# Shaping a minibinder against a universal stress protein

A lone tryptophan sits in a long loop of our target, a universal stress protein from Cellvibrionales. That loop and the helix after it form much of the site facing a 93-residue minibinder. All structures and outcomes here are computed rather than measured, so real binding may differ.

Target sequence: MAVYKKILTAVDISSETEQVLEKASDIAEQNSAQIVILHVAETPISPYSQWSDYVVPISEMQLQEALFAQLSELVESVGLSKSLIKIVFGRPIDIIVDQADQNNTDLIVMGTHGRHGLKRLLGSTANGVLHHTNCDVLAVRVREIINQ

Starting binder: HEIDEERIAARRVPVTLPLPNGSTLDVVITLRNGVVFPVEDDPDRRTVIKIVEVADPDDPDISYTFVVVVDLRRDADGNLVILAIGIFLMRSQ

The predicted pose of the binder on its target:
């Protein structure tokens, strides 16, 4: 019987994140496992300034703080501590696989239907992680909200 | 003087979100749950950063995540005036 001791939960910031966190929390509780909540952020592109020629600059630190604040609300809504959150900038597949290896992760939990819709069973990130990781992967099937 | 945090959170901000397909989406957001940063050497200015997710109006299976950055100033009457709005598309998994 497989016993998971170290779980890495890879999440984006979307309406589906709560479902992924709920599943990961349940599994962590059932296994008395350590859990880390990882968000991989990419540098924003195509800045647009509304109402002025001035583009409001943001730093990576400011963006990280804003991401952390929003993730904290989601994480705490499912009963997990915001101290479990880790935000890393880079390519999602590379960072998820590297973080799992560095932490001796034995289960990666992530969603399947992020921004690619129902036409694909697995998003490109989940598919890439499956092909490159040495540990078990749980792809949480999430349901899109049909009305807003 | 400290700017009233609840007045910042309640501030309604009309934004025009440029979608990747070249169209736009007009929404009105509040700054509730945005993160408020001071501006160096200006106690009446704030920068507010909020993460906004919107669905594609023509395909509910597609969503977009934007970083909305709002530059605010308190005027002499105590009103919060929007000086600039920066909008960034965030590409994540």
């Amino acid at each position: 019987m497989a016993v998971y001791k170290k779980i890495l939960t890879a999440v984006d910031i979307s309406s589906e994140t709560e479902q992924v966190l709920e599943k990961a929390s349940d599994i962590a509780e059932q296994n008395s496992a350590q859990i880390v909540i990882l968000h991989v952020a990419e540098t924003p592109i195509s800045p647009y300034s509304q109402w002025s020629d001035y583009v409001v600059p943001i730093s990576e630190m400011q963006l990280q703080e804003a991401l952390f604040a929003q993730l904290s609300e989601l994480v705490e809504s499912v009963g997990l501590s915001k101290s479990l959150i880790k935000i890393v900038f880079g390519r999602p597949i590379d960072i998820i696989v590297d973080q799992a290896d560095q932490n001796n992760t034995d289960l990666i939990v992530m969603g399947t239907h992020g921004r690619h819709g129902l036409k694909r069973l697995l998003g490109s990130t989940a598919n890439g992680v499956l092909h490159h990781t040495n540990c078990d992967v749980l792809a949480v099937r999430v349901r899109e909200i049909i009305n807003q | 003087h400290e700017i009233d945090e609840e007045r910042i959170a309640a501030r309604r901000v009309p934004v025009t979100l440029p979608l990747p397909n070249g169209s736009t989406l007009d929404v009105v957001i509040t700054l509730r749950n945005g993160v408020v940063f001071p501006v160096e050497d200006d106690p009446d200015r704030r920068t507010v950063i909020k993460i906004v997710e919107v669905a594609d109006p023509d395909d509910p299976d597609i969503s977009y995540t934007f970083v909305v950055v709002v530059d605010l100033r308190r005027d002499a009457d105590g009103n919060l005036v929007i000086l600039a709005i920066g909008i960034f598309l965030m590409r994540s998994q």

At the start, the binder's sixth strand pairs with the backbone of the target loop, near the tryptophan, Trp51, while its third, fourth and fifth strands meet the helix. Each variant is built on the running best, initially this design, and its substitutions carry forward only if it ranks better.

## 1. p.Phe37Leu/p.Val67Glu

What happens with a leucine in the third strand and a glutamate in the fifth? The variant ranks far worse. Binder Phe37 originally rests against target Gln62 and Glu65, and binder Val67 against target Leu63, but now the binder cannot be placed reliably. A charge beside hydrophobic Leu63 is plausibly costly, though losing the ring may matter too.

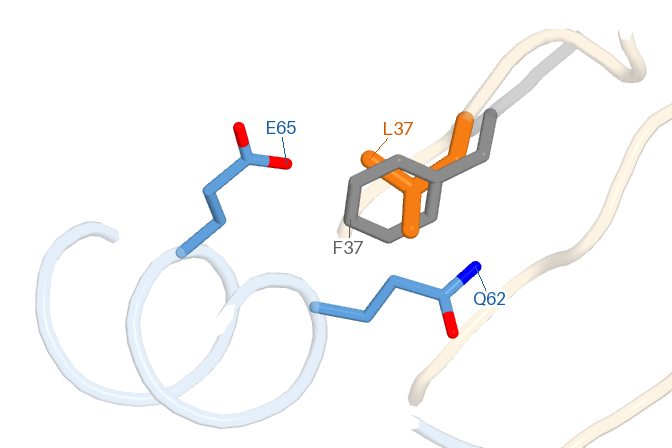
Close-up of p.Phe37Leu, with the old side chain gray, the new one orange, and target Gln62 and Glu65 blue. Only one of the repeated predictions is pictured each time, with dashes for its possible hydrogen bonds; the discussion ignores those that don't recur across predictions.

## 2. p.Thr16Gln/p.Ile82Phe

How do larger side chains fare in the first and sixth strands? The ranking hardly moves. Binder Gln16 keeps the backbone hydrogen bond to target Gln50 and adds packing there, while binder Phe82 loses the isoleucine's contact with target Trp51. Gains and losses may cancel.

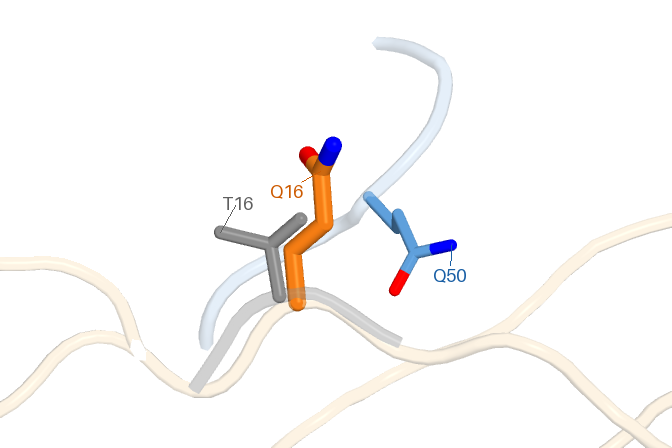
The p.Thr16Gln substitution beside target Gln50.

## 3. p.Ile85Ala/p.Arg91Trp

What if the sixth strand takes a small alanine and a bulky tryptophan? It ranks about the same. Binder Ala85 stops packing against target Gln50 but still bonds to its backbone, which needs no long side chain, and still touches Trp51. Binder Trp91 gives up the arginine's contact with target Glu42.

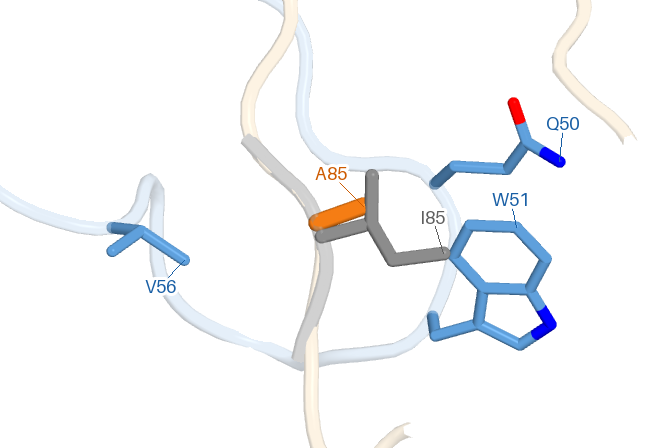
The p.Ile85Ala substitution with target Gln50, Trp51 and Val56.

## 4. p.Val35Thr/p.Ile49Leu

Do swaps of similar size matter in the third and fourth strands? Here they leave the ranking essentially unchanged. Both positions still touch target Ala66. Binder Thr35 loses target Glu65, and binder Leu49 trades target Ile58 for Leu63, one hydrophobic partner for another.

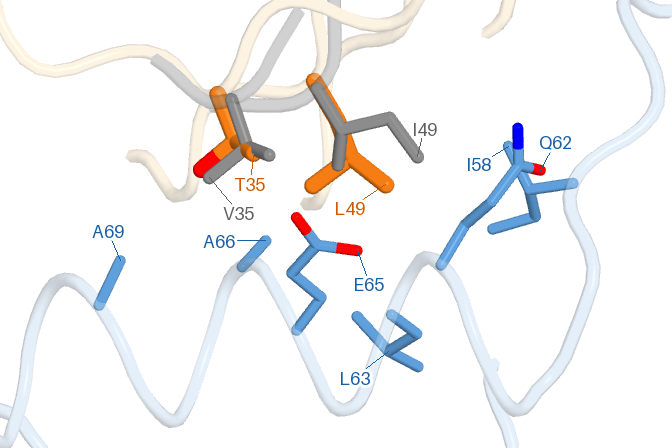
Both p.Ile49Leu and p.Val35Thr, with target Ile58, Gln62, Leu63, Glu65 and Ala66.

## 5. p.Phe37Lys/p.Asp61Ser

What follows from a lysine at 37 and a serine in a binder loop? This pair ranks worse. Binder Lys37 forms a salt bridge with target Glu65, replacing the ring's packing against Gln62 and Glu65. Binder Ser61 settles against target Arg115, which the aspartate only grazed. An exposed salt bridge may not repay the loss of a broad aromatic surface.

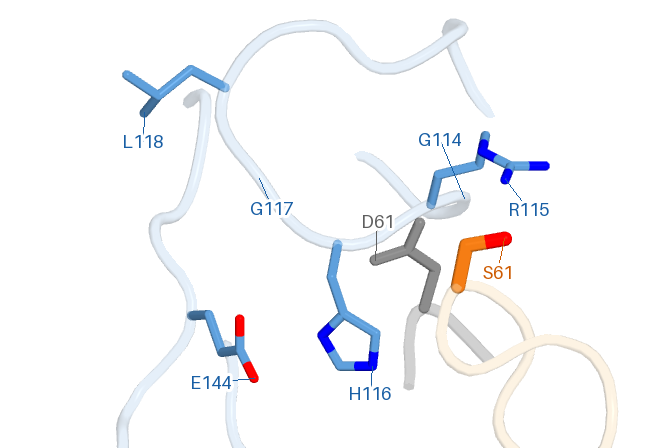
The p.Asp61Ser substitution near target Arg115, His116, Gly117 and Leu118.

## 6. p.Phe37Leu/p.Ile51Leu

And leucine at both 37 and 51? The design ranks worse. Binder Leu37 scarcely reaches target Gln62 and Glu65, whereas Leu51, in the binder's fourth strand, keeps target Leu67 and Gln70 and adds Ile13. The thinner contact at 37 is the likelier cause.

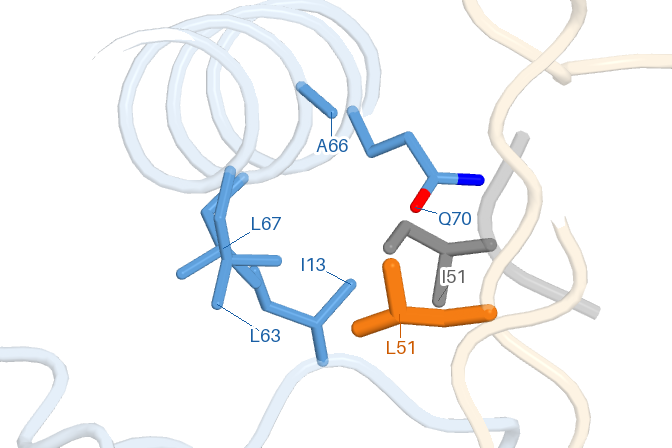
The p.Ile51Leu substitution among target Ile13, Leu67 and Gln70.

## 7. p.Phe37Tyr/p.Ser92Ile

Suppose the ring gains a hydroxyl, and the sixth strand an isoleucine? The result ranks worse. Binder Tyr37 still lies against target Gln62, but hydrogen-bonds to Glu65 instead of packing there. Binder Ile92 loses the serine's faint contacts with target Asp12, Glu42 and Arg115. The whole binder also shifts, so the cost is hard to assign.

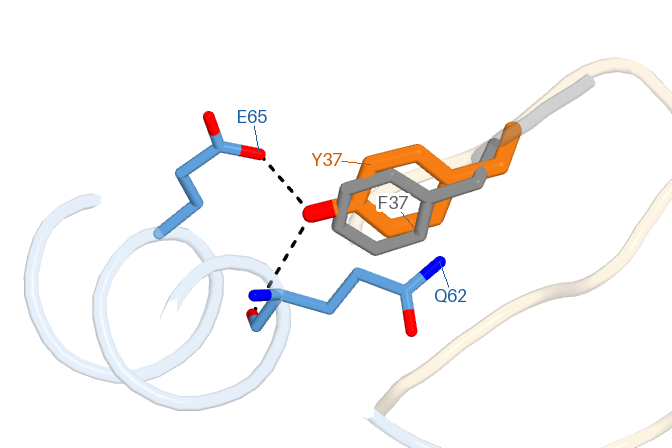
The p.Phe37Tyr substitution beside target Gln62 and Glu65.

## 8. p.Ile49Val/p.Phe88Tyr

What about a hydroxyl on the sixth strand's ring, with a shorter side chain at 49? This variant ranks better and becomes the running best. Binder Tyr88 preserves the ring's contacts with target Pro44, Pro47 and Ile58, and adds a hydrogen bond to the backbone of Val56. Binder Val49 keeps target Ile58 and Ala66 but releases Gln62. Adding a bond while preserving the ring's packing probably helps, although neither substitution is tested alone.

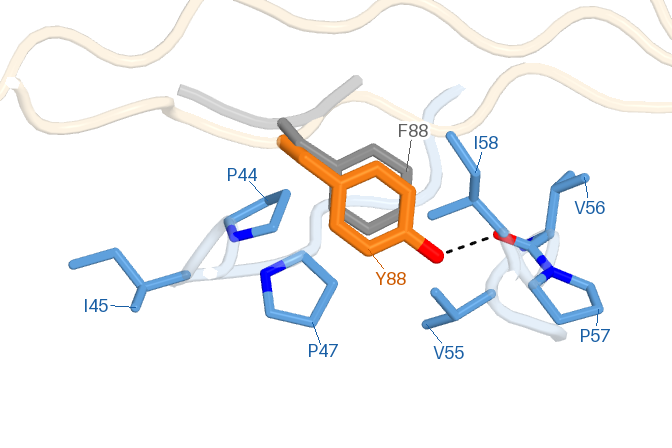
The p.Phe88Tyr substitution with target Pro44, Pro47, Val56 and Ile58.

## 9. p.Asn33His/p.Ile51Leu

How does a loop histidine do alongside leucine at 51? It ranks about level with the running best. Binder His33 leans on target Glu73, which the asparagine only brushed, while binder Leu51 retains target Ala66 and Leu67 but loses Gln70. Leucine's apparent tolerance here adds to the suspicion that position 37 caused the drop in variant 6.

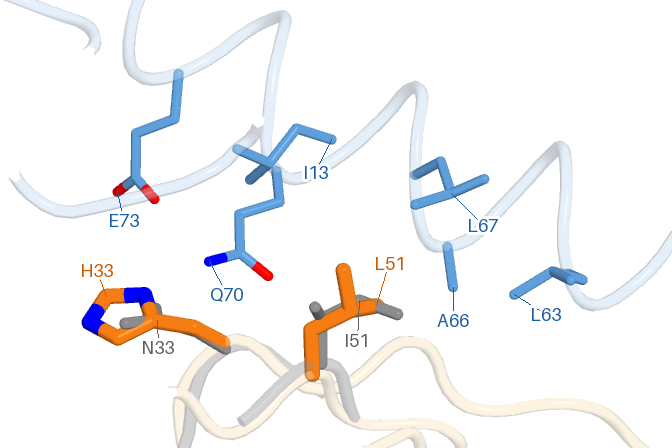
Both p.Ile51Leu and p.Asn33His, with target Ala66, Leu67, Gln70 and Glu73.

## 10. p.Pro18Glu/p.Ala84Ser

What do polar replacements in the first and sixth strands bring? No real change in rank. Binder Glu18 stays against target Tyr48 and adds a backbone hydrogen bond to it. Binder Ser84 stays against target Tyr54, bonding to its backbone and to Ser52. These bonds may merely replace ones made with water.

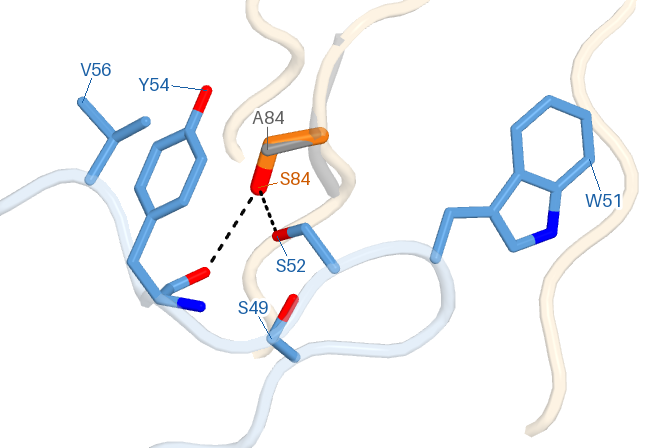
The p.Ala84Ser substitution near target Ser52 and Tyr54.

## 11. p.Ala84Arg/p.Ile85Val

What if one sixth-strand residue grows while its neighbor shrinks? The two designs rank about equally. Binder Arg84 contacts target Val56 instead of Tyr54. Binder Val85 keeps the isoleucine's interactions with target Gln50 and Trp51 and adds a backbone hydrogen bond to Ser49. Both positions again look tolerant.

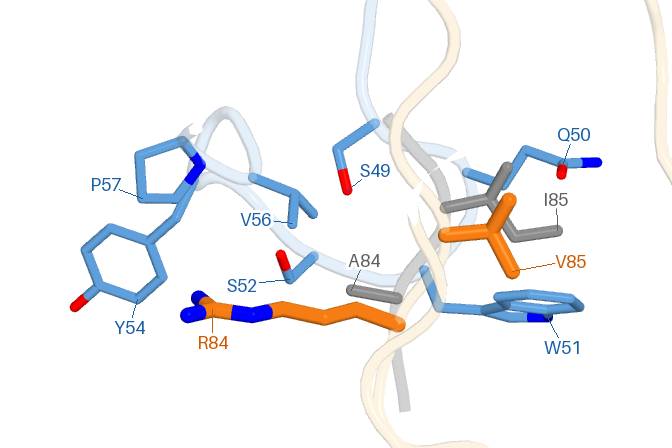
Both p.Ile85Val and p.Ala84Arg, with target Ser49, Gln50, Trp51, Tyr54 and Val56.

## 12. p.Ile51Met/p.Tyr88Trp

Where do methionine at 51 and a larger ring at 88 leave us? With a design that ranks far worse. Binder Trp88 keeps the tyrosine's packing and reaches target Val55, but loses the bond to the Val56 backbone. Binder Met51 loses target Ala66. Farther away, binder Glu53 no longer bonds to target Ser15, and binder Ile82 leaves target Trp51, suggesting that the new shapes disturb the wider fit.

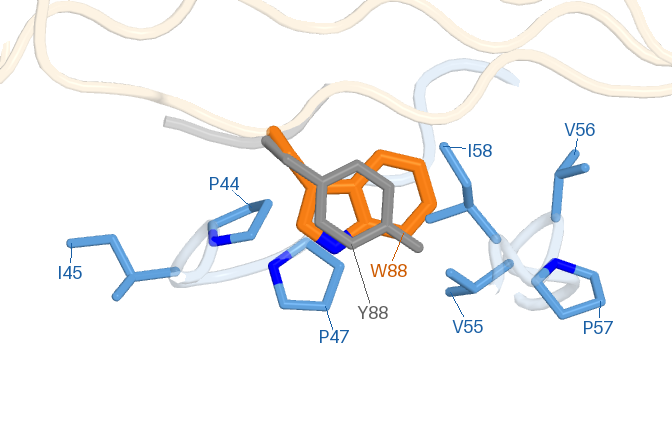
The p.Tyr88Trp substitution with target Pro44, Pro47, Val55, Val56 and Ile58.

## 13. p.Asn33Lys/p.Gly86Ser

What comes of a lysine in the loop and a serine in the sixth strand? The pair ranks better, and both join the running best. Both former residues made only glancing contact. Now binder Lys33 lies against target Glu73 and forms a salt bridge, while binder Ser86 touches target Val56 and hydrogen-bonds to its backbone. Either could explain the gain, since each engages the target from a previously underused position.

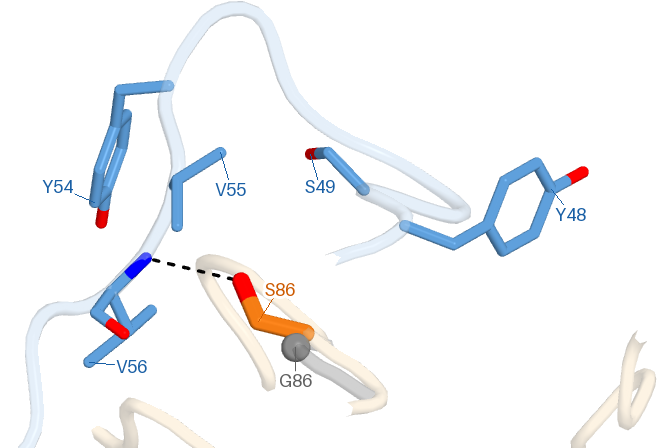
The p.Gly86Ser substitution near target Tyr48, Ser49 and Val56.

## 14. p.Ala9Leu/p.Asp71Glu

How about a leucine in the binder's first helix and a longer acid in its fifth strand? This ranks better and takes over as the running best. Binder position 9 has no lasting target contact before or after. Binder Glu71 keeps the aspartate's hydrogen bond to target Tyr54 but loses Val56. Elsewhere, binder Ile51 gains a backbone hydrogen bond to target Gln70, and binder Val67 reaches target Pro44. Contacts at the substituted positions do not explain the improvement.

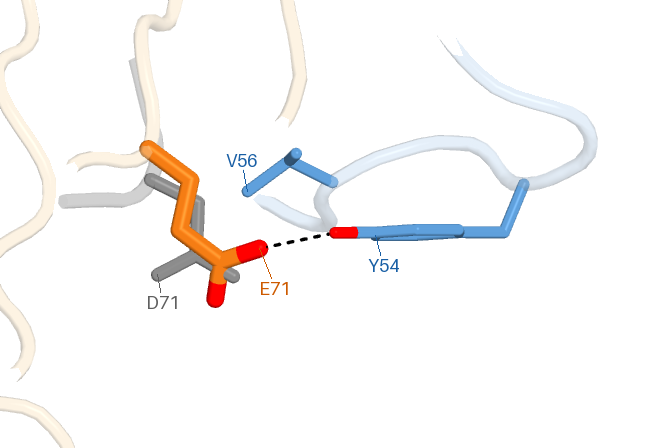
The p.Asp71Glu substitution beside target Tyr54 and Val56.

## 15. p.Val15Ser/p.Val35Lys

What if valines in the first and third strands turn polar? The ranking holds roughly steady. Binder Ser15 loses only a marginal contact with target Gln50. Binder Lys35 touches target Ala66 as the valine does, perhaps through its hydrocarbon stem.

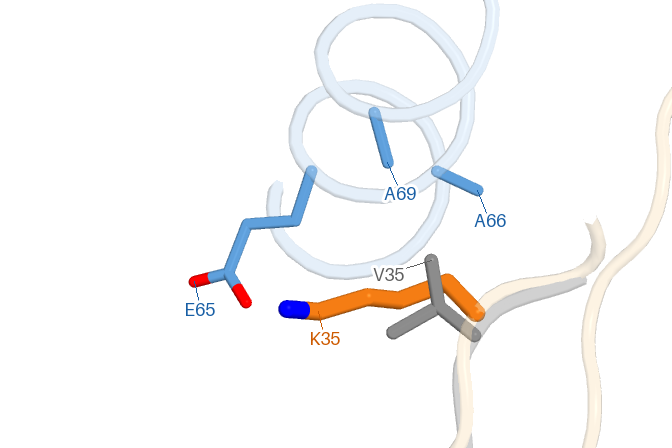
The p.Val35Lys substitution with target Glu65, Ala66 and Ala69.

## 16. p.Phe37Lys/p.Ile87Phe

How does lysine at 37 fare with a new ring in the sixth strand? The combination ranks far worse. Binder Phe87 keeps the backbone pairing with target Tyr48 and adds packing against Tyr48 and Gln50, but binder Lys37 loses target Gln62 and Glu65 and finds no stable partner. Binder Pro14 also loses its bond to target Gln50, and binder Lys33 and Ile85 lose packing. Removing Phe37 probably hurts again, though Phe87 may also disturb the target loop.

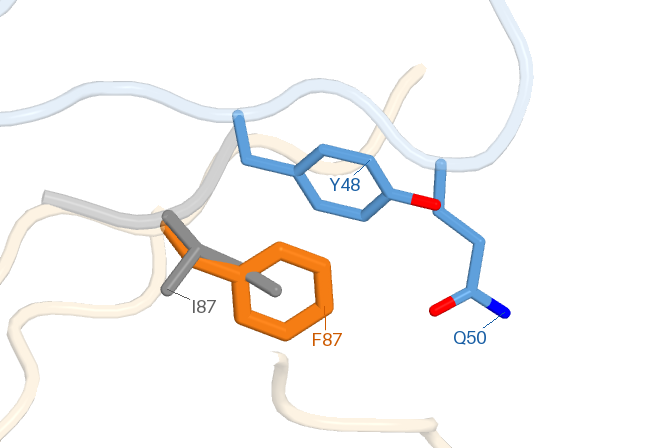
The p.Ile87Phe substitution beside target Tyr48 and Gln50.

## What this target wants

The overall best is variant 14, which carries p.Ala9Leu/p.Asn33Lys/p.Ile49Val/p.Asp71Glu/p.Gly86Ser/p.Phe88Tyr. It ranks far better than the start, and its interface is predicted with confidence.

Final binder: HEIDEERILARRVPVTLPLPNGSTLDVVITLRKGVVFPVEDDPDRRTVVKIVEVADPDDPDISYTFVVVVELRRDADGNLVILAISIYLMRSQ

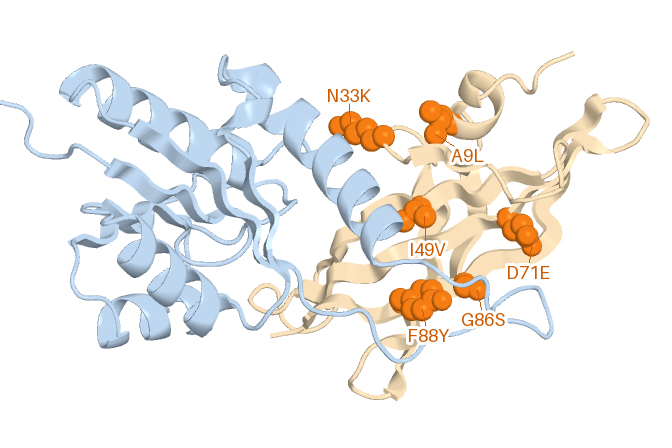
The final complex, with the target pale blue, the binder pale orange, and side chains that differ from the start as orange spheres.

Along the target loop, the predictions favor a strand whose positions 85, 87 and 89 pair with the backbone of target Gln50, Tyr48 and Ile45. They favor serine at binder 86 and tyrosine at 88, whose hydroxyls can reach the backbone of target Val56 while the ring nestles among Pro44, Pro47 and Ile58. An acid at binder 71 bonds to target Tyr54.

Along the target helix, they favor phenylalanine at binder 37, modest hydrophobic side chains at 49, 51 and 67, and a lysine at 33 facing target Glu73. Binder positions 35, 84 and 85 accept some variety.

Because the substitutions come in pairs, individual effects remain inferences. With that caution, the predictions argue against a charge at binder 67, tryptophan at 88 together with methionine at 51, and replacing Phe37, since every variant that does so ranks worse.